Designing a minibinder against peroxynitrite isomerase

A tryptophan lies on one strand of the target, peroxynitrite isomerase from Actinomycetes, with hydrophobic and charged side chains spread across the sheet around it. A 63-residue minibinder is modelled against this surface. Every structure and every effect on binding described here is predicted by computation, not measured.

Target sequence: MNIDIEVPEGLDPQLTALGWMVGSWEGTGNGTDHDGRDFEFEQRIQFWPGGGPYMYYLAQAFELDADGKPGAMLDMETGFWRPRPDASLEVTLTNSGGWTEVLVGKIQITRIDLRSDAVMRTESASVEHSAGQRLYGKVEGDLMYALDRATTQHELRPHMWARLKRV

Starting binder: MSDRKYSPEMDELLEELEDVAENNPKYANKAQRLQFLVAMASEDELEELAEEIREFLKKVRAD

This is the structural model for those sequences.
């Protein structure tokens, strides 16, 4: 899919700041769950321009088992990254864990900071996710990020971080 | 990142972080995350991160 996606002629001018993210990224990362258990995961992230001042976002993570092989899906989330003319950024996403989240933040060249503006959860959400904070960066051509999570039981603390290469 | 120039102190801290990330299973994940934060840090965040790294390494050595 992502290999054959036709990108609209010219990026919307408001997407220029995020143009480096367009495409597919794969790599691995580490994290700590809400119970303090450390885990390792494999991840794919995709960004696709839609022809306007937004781009699609899809991330898929699989926890690596004891043999280093992808096992159960850790989570999946999708939504839209919506840059604004003043270099602010809005993100709307839905996560397979049962929540929808609005994040707001800023773009500084290839550094992106985001924090939750609102979170809504279903009754059966896998975690009582209440807030998030994310840092994204471009490092030596790779996509890197660090994600902190708060739940109703604890304040923000490290949750997932990864380094992905363009594919 | 490799073209980014750090102070001599930060270079030394990053070397120690790498050793922890590679060789200390108990603290490897936390060390790696600090490496990620430095790699993505703006210039005005480096002093605070250096302090955070020093406190982390002190804890590792005491354990």
């Amino acid at each position: 899919m992502n290999i054959d996606i036709e990108v609209p002629e010219g990026l919307d001018p408001q997407l220029t700041a995020l143009g480096w993210m367009v495409g597919s990224w794969e790599g691995t990362g580490n994290g700590t769950d809400h119970d303090g258990r450390d885990f390792e995961f494999e991840q794919r992230i995709q960004f696709w321009p839609g022809g306007g001042p937004y781009m699609y976002y899809l991330a898929q993570a699989f926890e690596l088992d004891a043999d280093g092989k992808p096992g159960a899906m850790l989570d999946m989330e999708t939504g839209f990254w919506r840059p604004r003319p003043d270099a602010s950024l809005e993100v709307t996403l839905t996560n397979s864990g049962g929540w929808t989240e609005v994040l707001v933040g800023k773009i500084q060249i290839t550094r992106i900071d985001l924090r939750s503006d609102a979170v809504m959860r279903t009754e059966s959400a896998s975690v009582e996710h209440s807030a998030g904070q994310r840092l994204y960066g471009k490092v030596e051509g790779d996509l890197m990020y660090a994600l902190d999570r708060a739940t109703t039981q604890h304040e923000l603390r490290p949750h997932m971080w990864a380094r992905l290469k363009r594919v | 990142m490799s073209d980014r120039k750090y102070s001599p102190e930060m270079d030394e801290l990053l070397e120690e972080l790498e050793d922890v990330a590679e060789n200390n299973p108990k603290y490897a994940n936390k060390a790696q995350r600090l490496q990620f934060l430095v790699a993505m840090a703006s210039e005005d965040e480096l002093e605070e991160l250096a302090e955070e790294i020093r406190e982390f390494l002190k804890k590792v050595r005491a354990d």

The binder lays its second helix across the target's W161 and M144, while its N-terminal loop reaches the target's E140 and its third helix meets the target's R111. Residues numbered above 100 always belong to the target, and lower numbers belong to the binder unless stated otherwise. Each mutant is compared with the parent, the best design so far.

What does R33E do? R33, on the second helix, forms a salt bridge with D148 and packs against P158 and W161. Reversing its charge is predicted to be strongly deleterious. The mutant has no reliable docked position, probably because a carboxylate both breaks the salt bridge and repels D148.

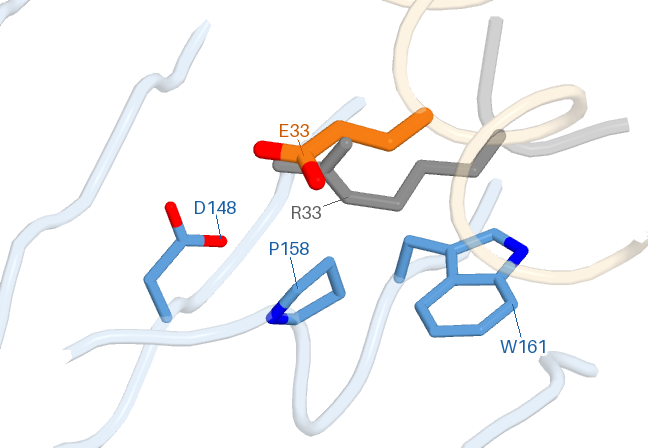
R33E beside the target's D148, P158 and W161, with the old side chain in gray, the new one in orange and target residues in blue. In every panel, a dashed line is a polar contact in that particular model; the text follows the consensus of the predictions, so the two can differ.

How does R33L/M40I fare? R33 pairs with D148, while M40, farther along the helix, rests on L135, Y136, G137, M144 and Y145 and hydrogen-bonds to R111 through its backbone. The mutant underperforms badly in silico. L33 still touches P158 and W161 but has no charge to offer D148. The binder shifts, and I40 gains V139 while losing Y136, G137 and Y145. Either substitution could contribute.

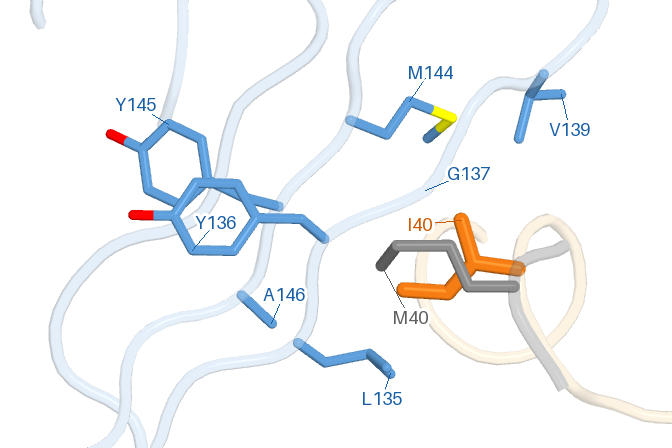
M40I among the target's L135, Y136, G137, V139, M144, Y145 and A146.

And R33L by itself? The arginine it replaces supplies both a charge for D148 and a long stem against P158 and W161. The substitution is expected to reduce affinity sharply. No dependable pose emerges, which suggests that hydrophobic contact cannot stand in for the salt bridge.

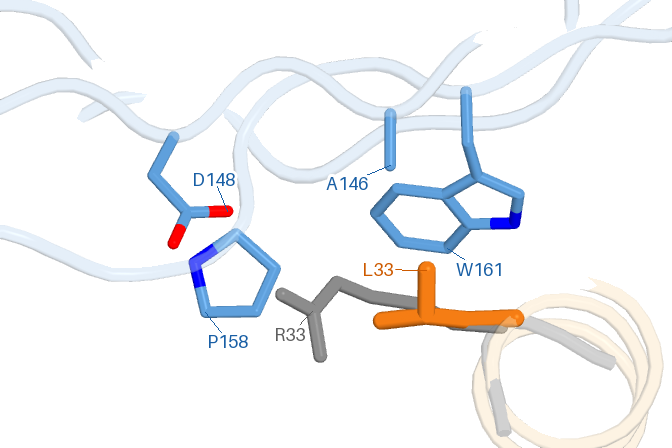
R33L with the target's A146, D148, P158 and W161.

What happens with M1F? M1 begins the N-terminal loop and lies against E140. This substitution is predicted to be beneficial, and the mutant becomes the parent. F1 packs on M144 and makes a backbone hydrogen bond to R163. D3 takes over the backbone hydrogen bond to E140 from S2, although this brings like charges close. The ring seems to find a better hydrophobic resting place, rearranging the loop as it does so.

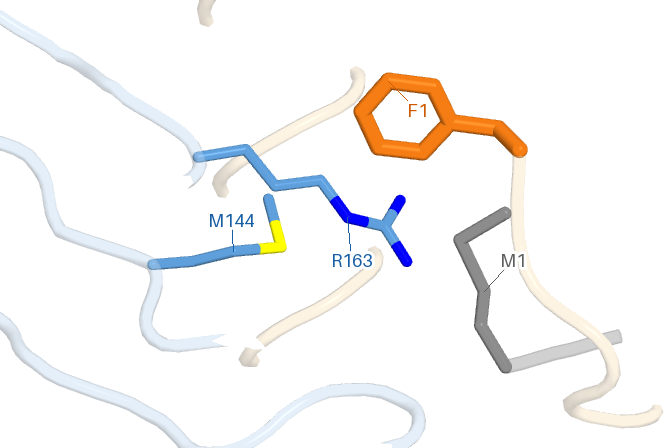
M1F near the target's M144 and R163, with the old binder laid onto the new pose.

What about R33L/E45G? Both original residues form salt bridges, R33 with D148 and E45, on the third helix, with R111. The pair is predicted to be severely damaging, and the binder finds no convincing placement. R33L has this effect alone, so the mutant says little about E45.

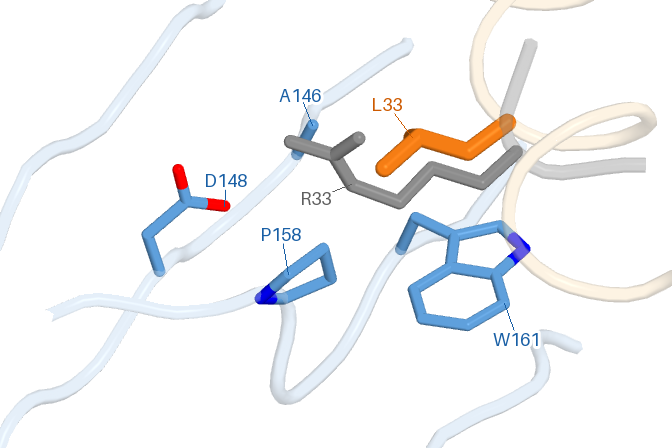
R33L shown against the target's A146, D148, P158 and W161.

How does the loop respond to R4Y? R4 only grazes E140. The mutant underperforms the parent in silico. Y4 makes no lasting contact, and the binder shifts, gaining some contacts along the second helix but losing F1's hold on M144 and R163 and D3's backbone bond to E140. The arginine may help shape the loop.

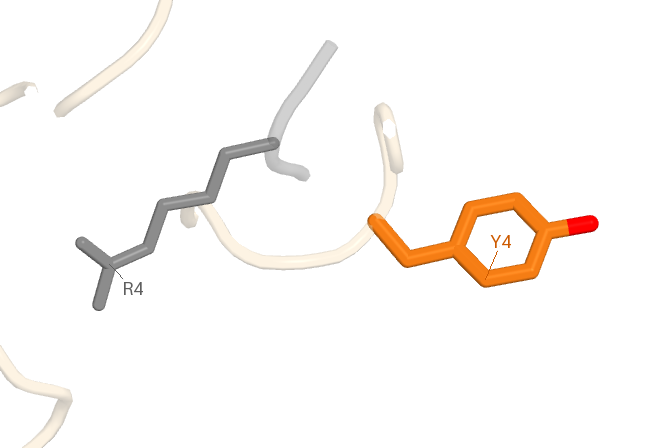
R4Y, with the old binder laid onto the new pose and no target residue close enough to draw.

What comes of Q32D/F36Y? Q32 hydrogen-bonds to the target's N30 and W161, and F36, one helical turn on, packs against M144, W161, A162 and R163. Together the substitutions are expected to enhance affinity, and both are carried forward. D32 and Y36 keep the same partners, so the contacts do not explain the gain. Aspartate may be a better hydrogen-bond acceptor here, or the tyrosine hydroxyl may suit the polar edge of the patch, but neither is tested alone.

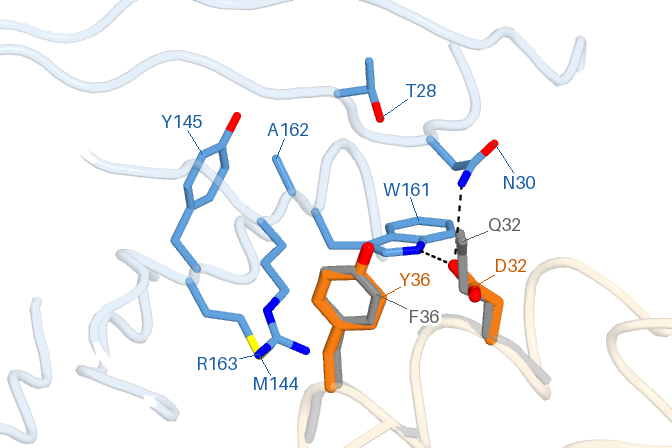
Q32D/F36Y with the target's T28, N30, M144, Y145, W161, A162 and R163.

Where does R33M/M40I lead? R33 bridges to D148, and M40 covers the patch around L135 and M144. The combination is predicted to be highly deleterious, with no trustworthy pose. Methionine imitates arginine's flexible stem but lacks its charge, which may be explanation enough. The share due to I40 is unknown.

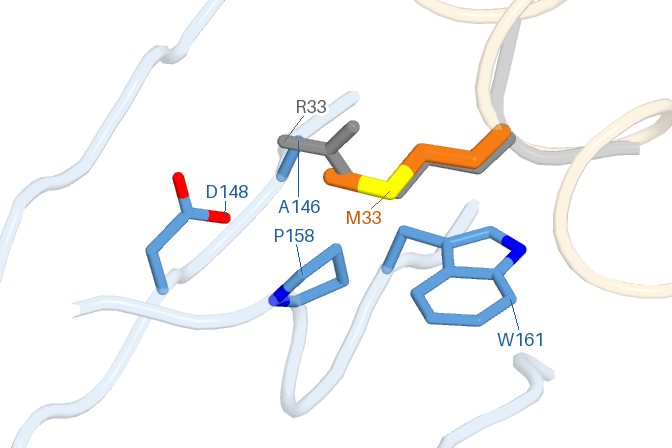
R33M near the target's A146, D148, P158 and W161, with the mutant laid onto the earlier design's pose.

What is the effect of R33W? The arginine lies along P158 and W161 with its charged tip at D148. A steep loss of affinity is predicted, and the model cannot place the binder with confidence. An indole offers ample packing surface, but it cannot form a salt bridge and may be too bulky for the space.

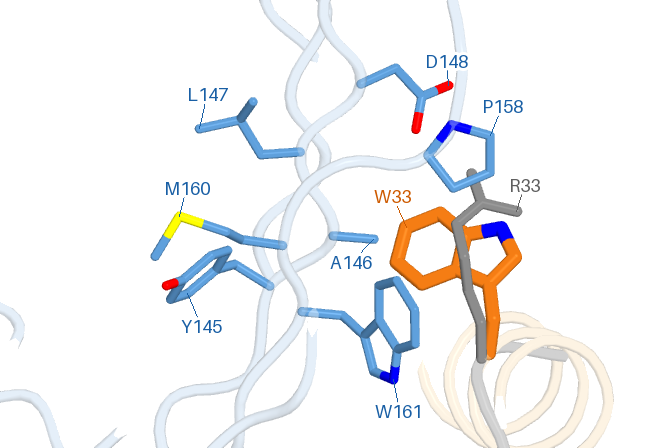
R33W among the target's Y145, A146, L147, D148, P158, M160 and W161, with the mutant laid onto the earlier design's pose.

What does K5D/S42F/E52Q change? K5 in the N-terminal loop and E52 on the third helix have no steady partners on the target, and S42, in the loop after the second helix, just brushes R111. The set is predicted to be neutral, so the parent stays. F42 packs on Q108 and R111, while D5 and Q52 remain uninvolved. Hydrogen bonds also appear from S2 to E140 and from R33 to the L147 backbone, a reminder that added contacts need not improve a design.

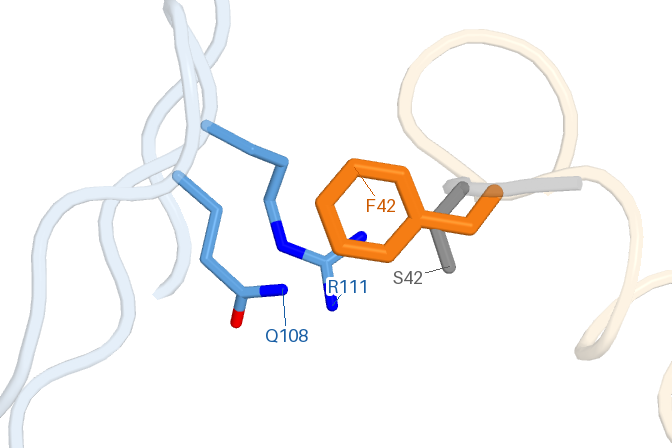
S42F beside the target's Q108 and R111.

How does R33L/L37E compare? R33 holds D148, and L37, a turn away, lightly touches L135 and A146. This mutant underperforms by a wide margin in silico. The binder adopts a different pose, with L33 on M144, A146 and W161 and E37 against L135. The missing salt bridge is the likely cause, though a carboxylate beside a leucine is also a poor chemical match.

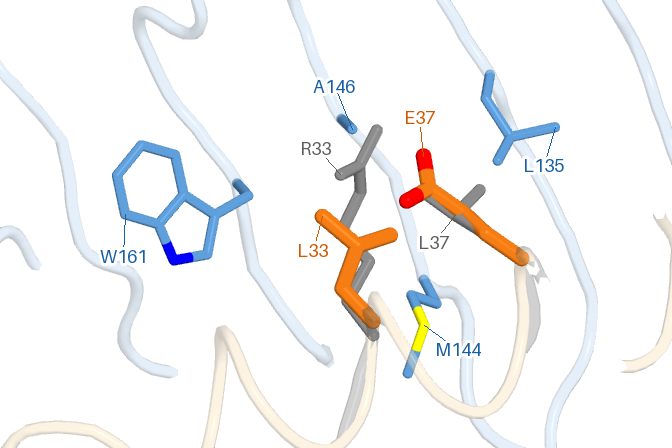
R33L/L37E with the target's L135, M144, A146 and W161, the old binder laid onto the new pose.

What follows from D32L? D32 hydrogen-bonds to the target's N30 and W161. Leucine is predicted to be tolerated, without any gain, and is not kept. L32 hardly reaches either residue, and F1's contacts and D3's backbone bond also disappear, while N29 gains a backbone hydrogen bond to W161 and S2 settles against E140. The bonds at position 32 thus appear dispensable, perhaps because others compensate.

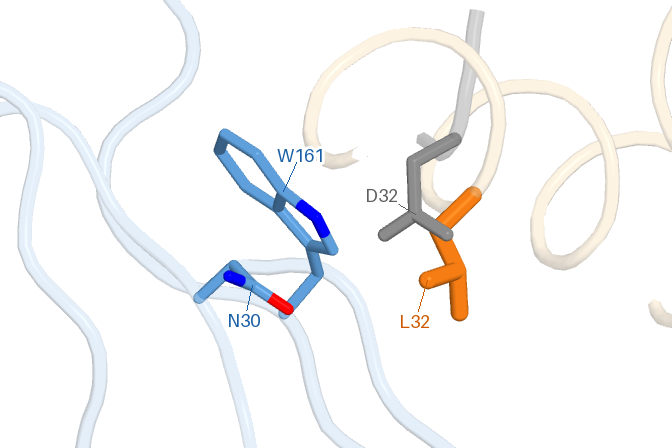
D32L next to the target's N30 and W161.

What does K5D do alone? K5 makes no sustained contact with the target. The charge reversal is predicted to be neutral, and the parent is unchanged. D5 finds no partner either, which probably explains the indifference.

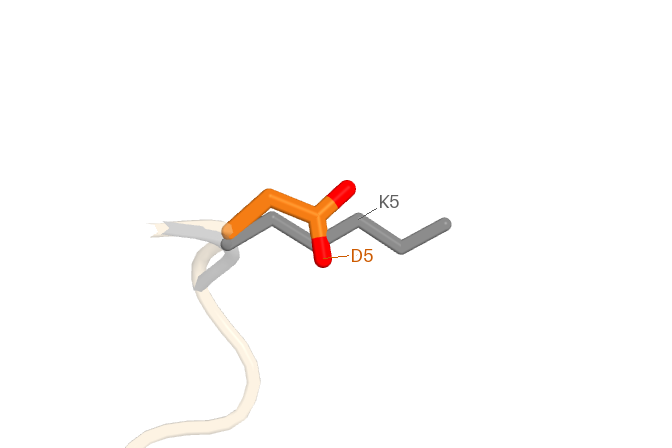
K5D, with no target residue near enough to be drawn.

What is the result of F1W/D3Q/Y36G? F1 contacts M144 and R163, D3 lies against E140, and Y36 spans M144, W161, A162 and R163. The mutant is expected to reduce affinity greatly. W1 and Q3 lose touch with the target, G36 scarcely meets M144, and D32's hydrogen bonds and A39's packing on M144 vanish too. Glycine removes a central ring and tends to destabilize helices, making it a plausible culprit, but the loop substitutions may share the blame.

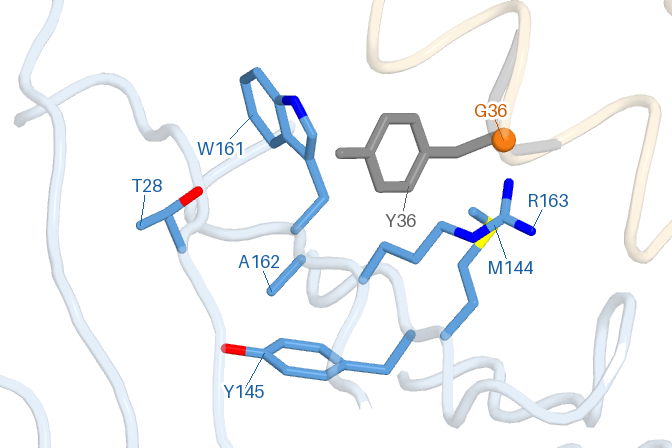
Y36G with the target's T28, M144, Y145, W161, A162 and R163.

How does R4D play out? In this parent, R4 has no stable contact with the target. The substitution is predicted to be deleterious. D4 makes no contact either, yet F1's contacts and D3's backbone bond are lost, as with R4Y. An indirect role for arginine in arranging the loop would fit both mutants. The explanation is incomplete, however, since D32L loses the same contacts at no predicted cost.

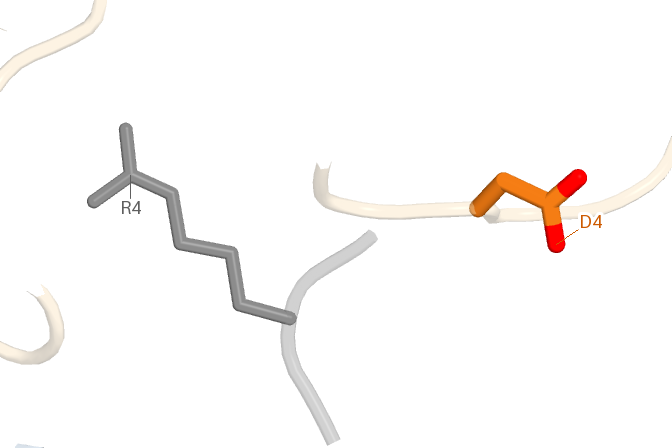
R4D, with the old binder laid onto the new pose and no target residue within drawing range.

What about M40L? M40 lies across L135, Y136, G137, M144 and Y145, its backbone bonded to R111. The exchange is expected to leave affinity about the same, and methionine stays. L40 keeps all these partners except Y136, while N29 picks up a hydrogen bond to the backbone of the target's G31 and contact with the target's D38. A hydrophobic side chain of similar size apparently serves this patch equally well.

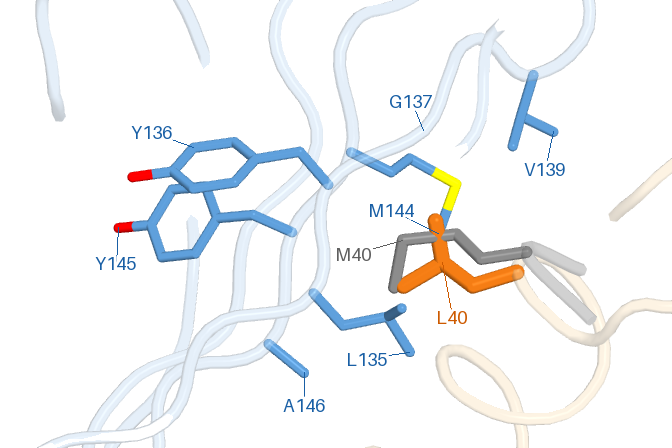
M40L among the target's L135, Y136, G137, V139, M144, Y145 and A146.

How does K5D/K30E/S42F perform? Neither K5 nor K30, on the binder's second helix, steadily touches the target, and S42 only skims R111. The mutant outperforms the parent in silico and replaces it. F42 packs on Q108 and R111, N29 gains a hydrogen bond to the backbone of the target's G31, and D5 and E30 make no lasting contacts. K5D and S42F appeared earlier in a neutral mutant with E52Q, which hints at a role for K30E, perhaps through overall charge. It is never tested alone, though, so the gain belongs to the combination.

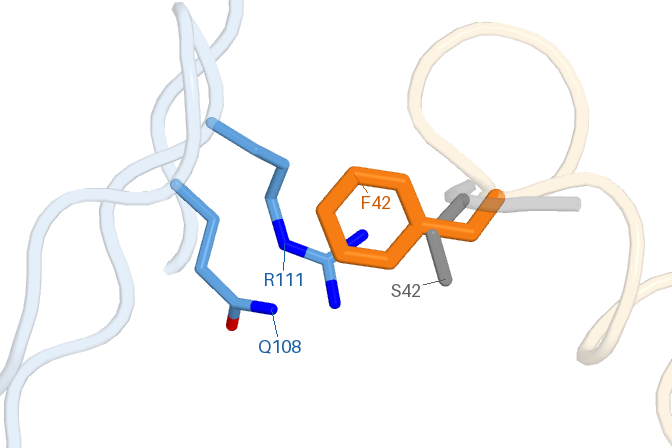
S42F shown with the target's Q108 and R111.

What does N29R/R33K/E45D bring? N29 hydrogen-bonds to the target's G31 and D38 and packs on W161, while R33 and E45 form the salt bridges to D148 and R111. The combination is predicted to be very damaging. Yet K33 and D45 retain both bridges, and R29 packs on the target's N30, D38 and W161 and bonds to the backbone of the target's G31 and F39. The losses lie elsewhere: Y36 leaves R163, A39 leaves V139, and M40 loses its bond to R111. The altered side-chain lengths may unseat the helix, but no single substitution can be blamed.

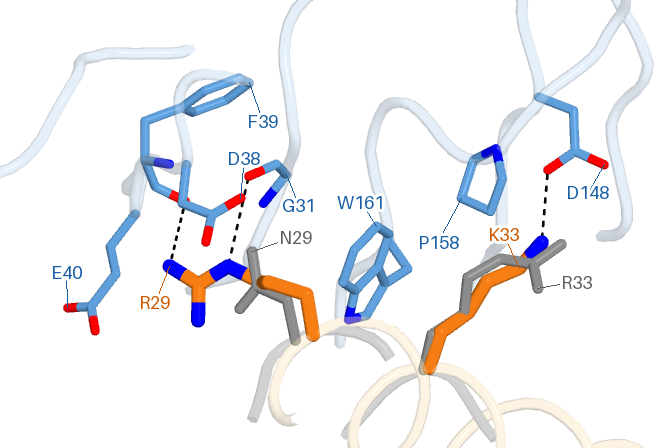
N29R/R33K with the target's G31, D38, F39, E40, D148, P158 and W161.

The best design overall carries M1F/K5D/K30E/Q32D/F36Y/S42F. It far outperforms the starting binder in silico, and its interface is modelled with confidence.

Final binder: FSDRDYSPEMDELLEELEDVAENNPKYANEADRLQYLVAMAFEDELEELAEEIREFLKKVRAD

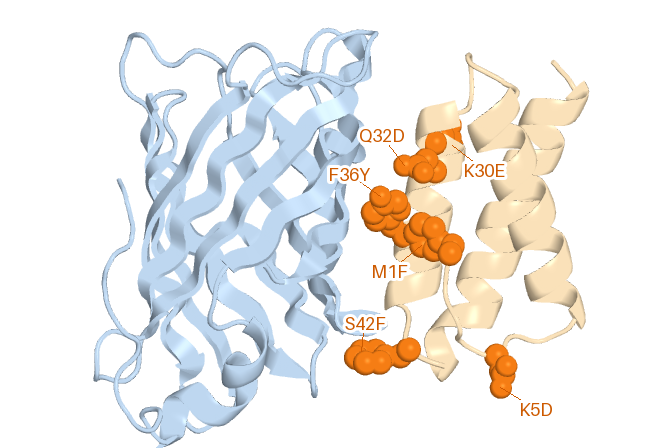
The whole final complex, with the target in pale blue, the binder in pale orange and side chains that differ from the start as orange spheres.

What, then, does this target want from a binder? Above all, the predictions favor arginine at position 33, paired with D148 and lying along P158 and W161. They favor an aromatic ring at 36 over M144 and W161, and methionine or leucine at 40 on the patch around L135. Phenylalanine at 1 adds packing on M144, apparently supported by arginine at 4. Around this core, the best design has N29 and D32 making hydrogen bonds, A39 close against V139 and M144, and F42 and E45 meeting R111. Position 32 also accepts leucine and position 5 takes either charge, while E30 and F42 are favored only as part of a combination.

The predictions argue against acidic or hydrophobic residues at 33 and against tyrosine or aspartate at 4. Glycine at 36 and the joint resizing of positions 29, 33 and 45 also look risky, though the evidence comes only from combined substitutions.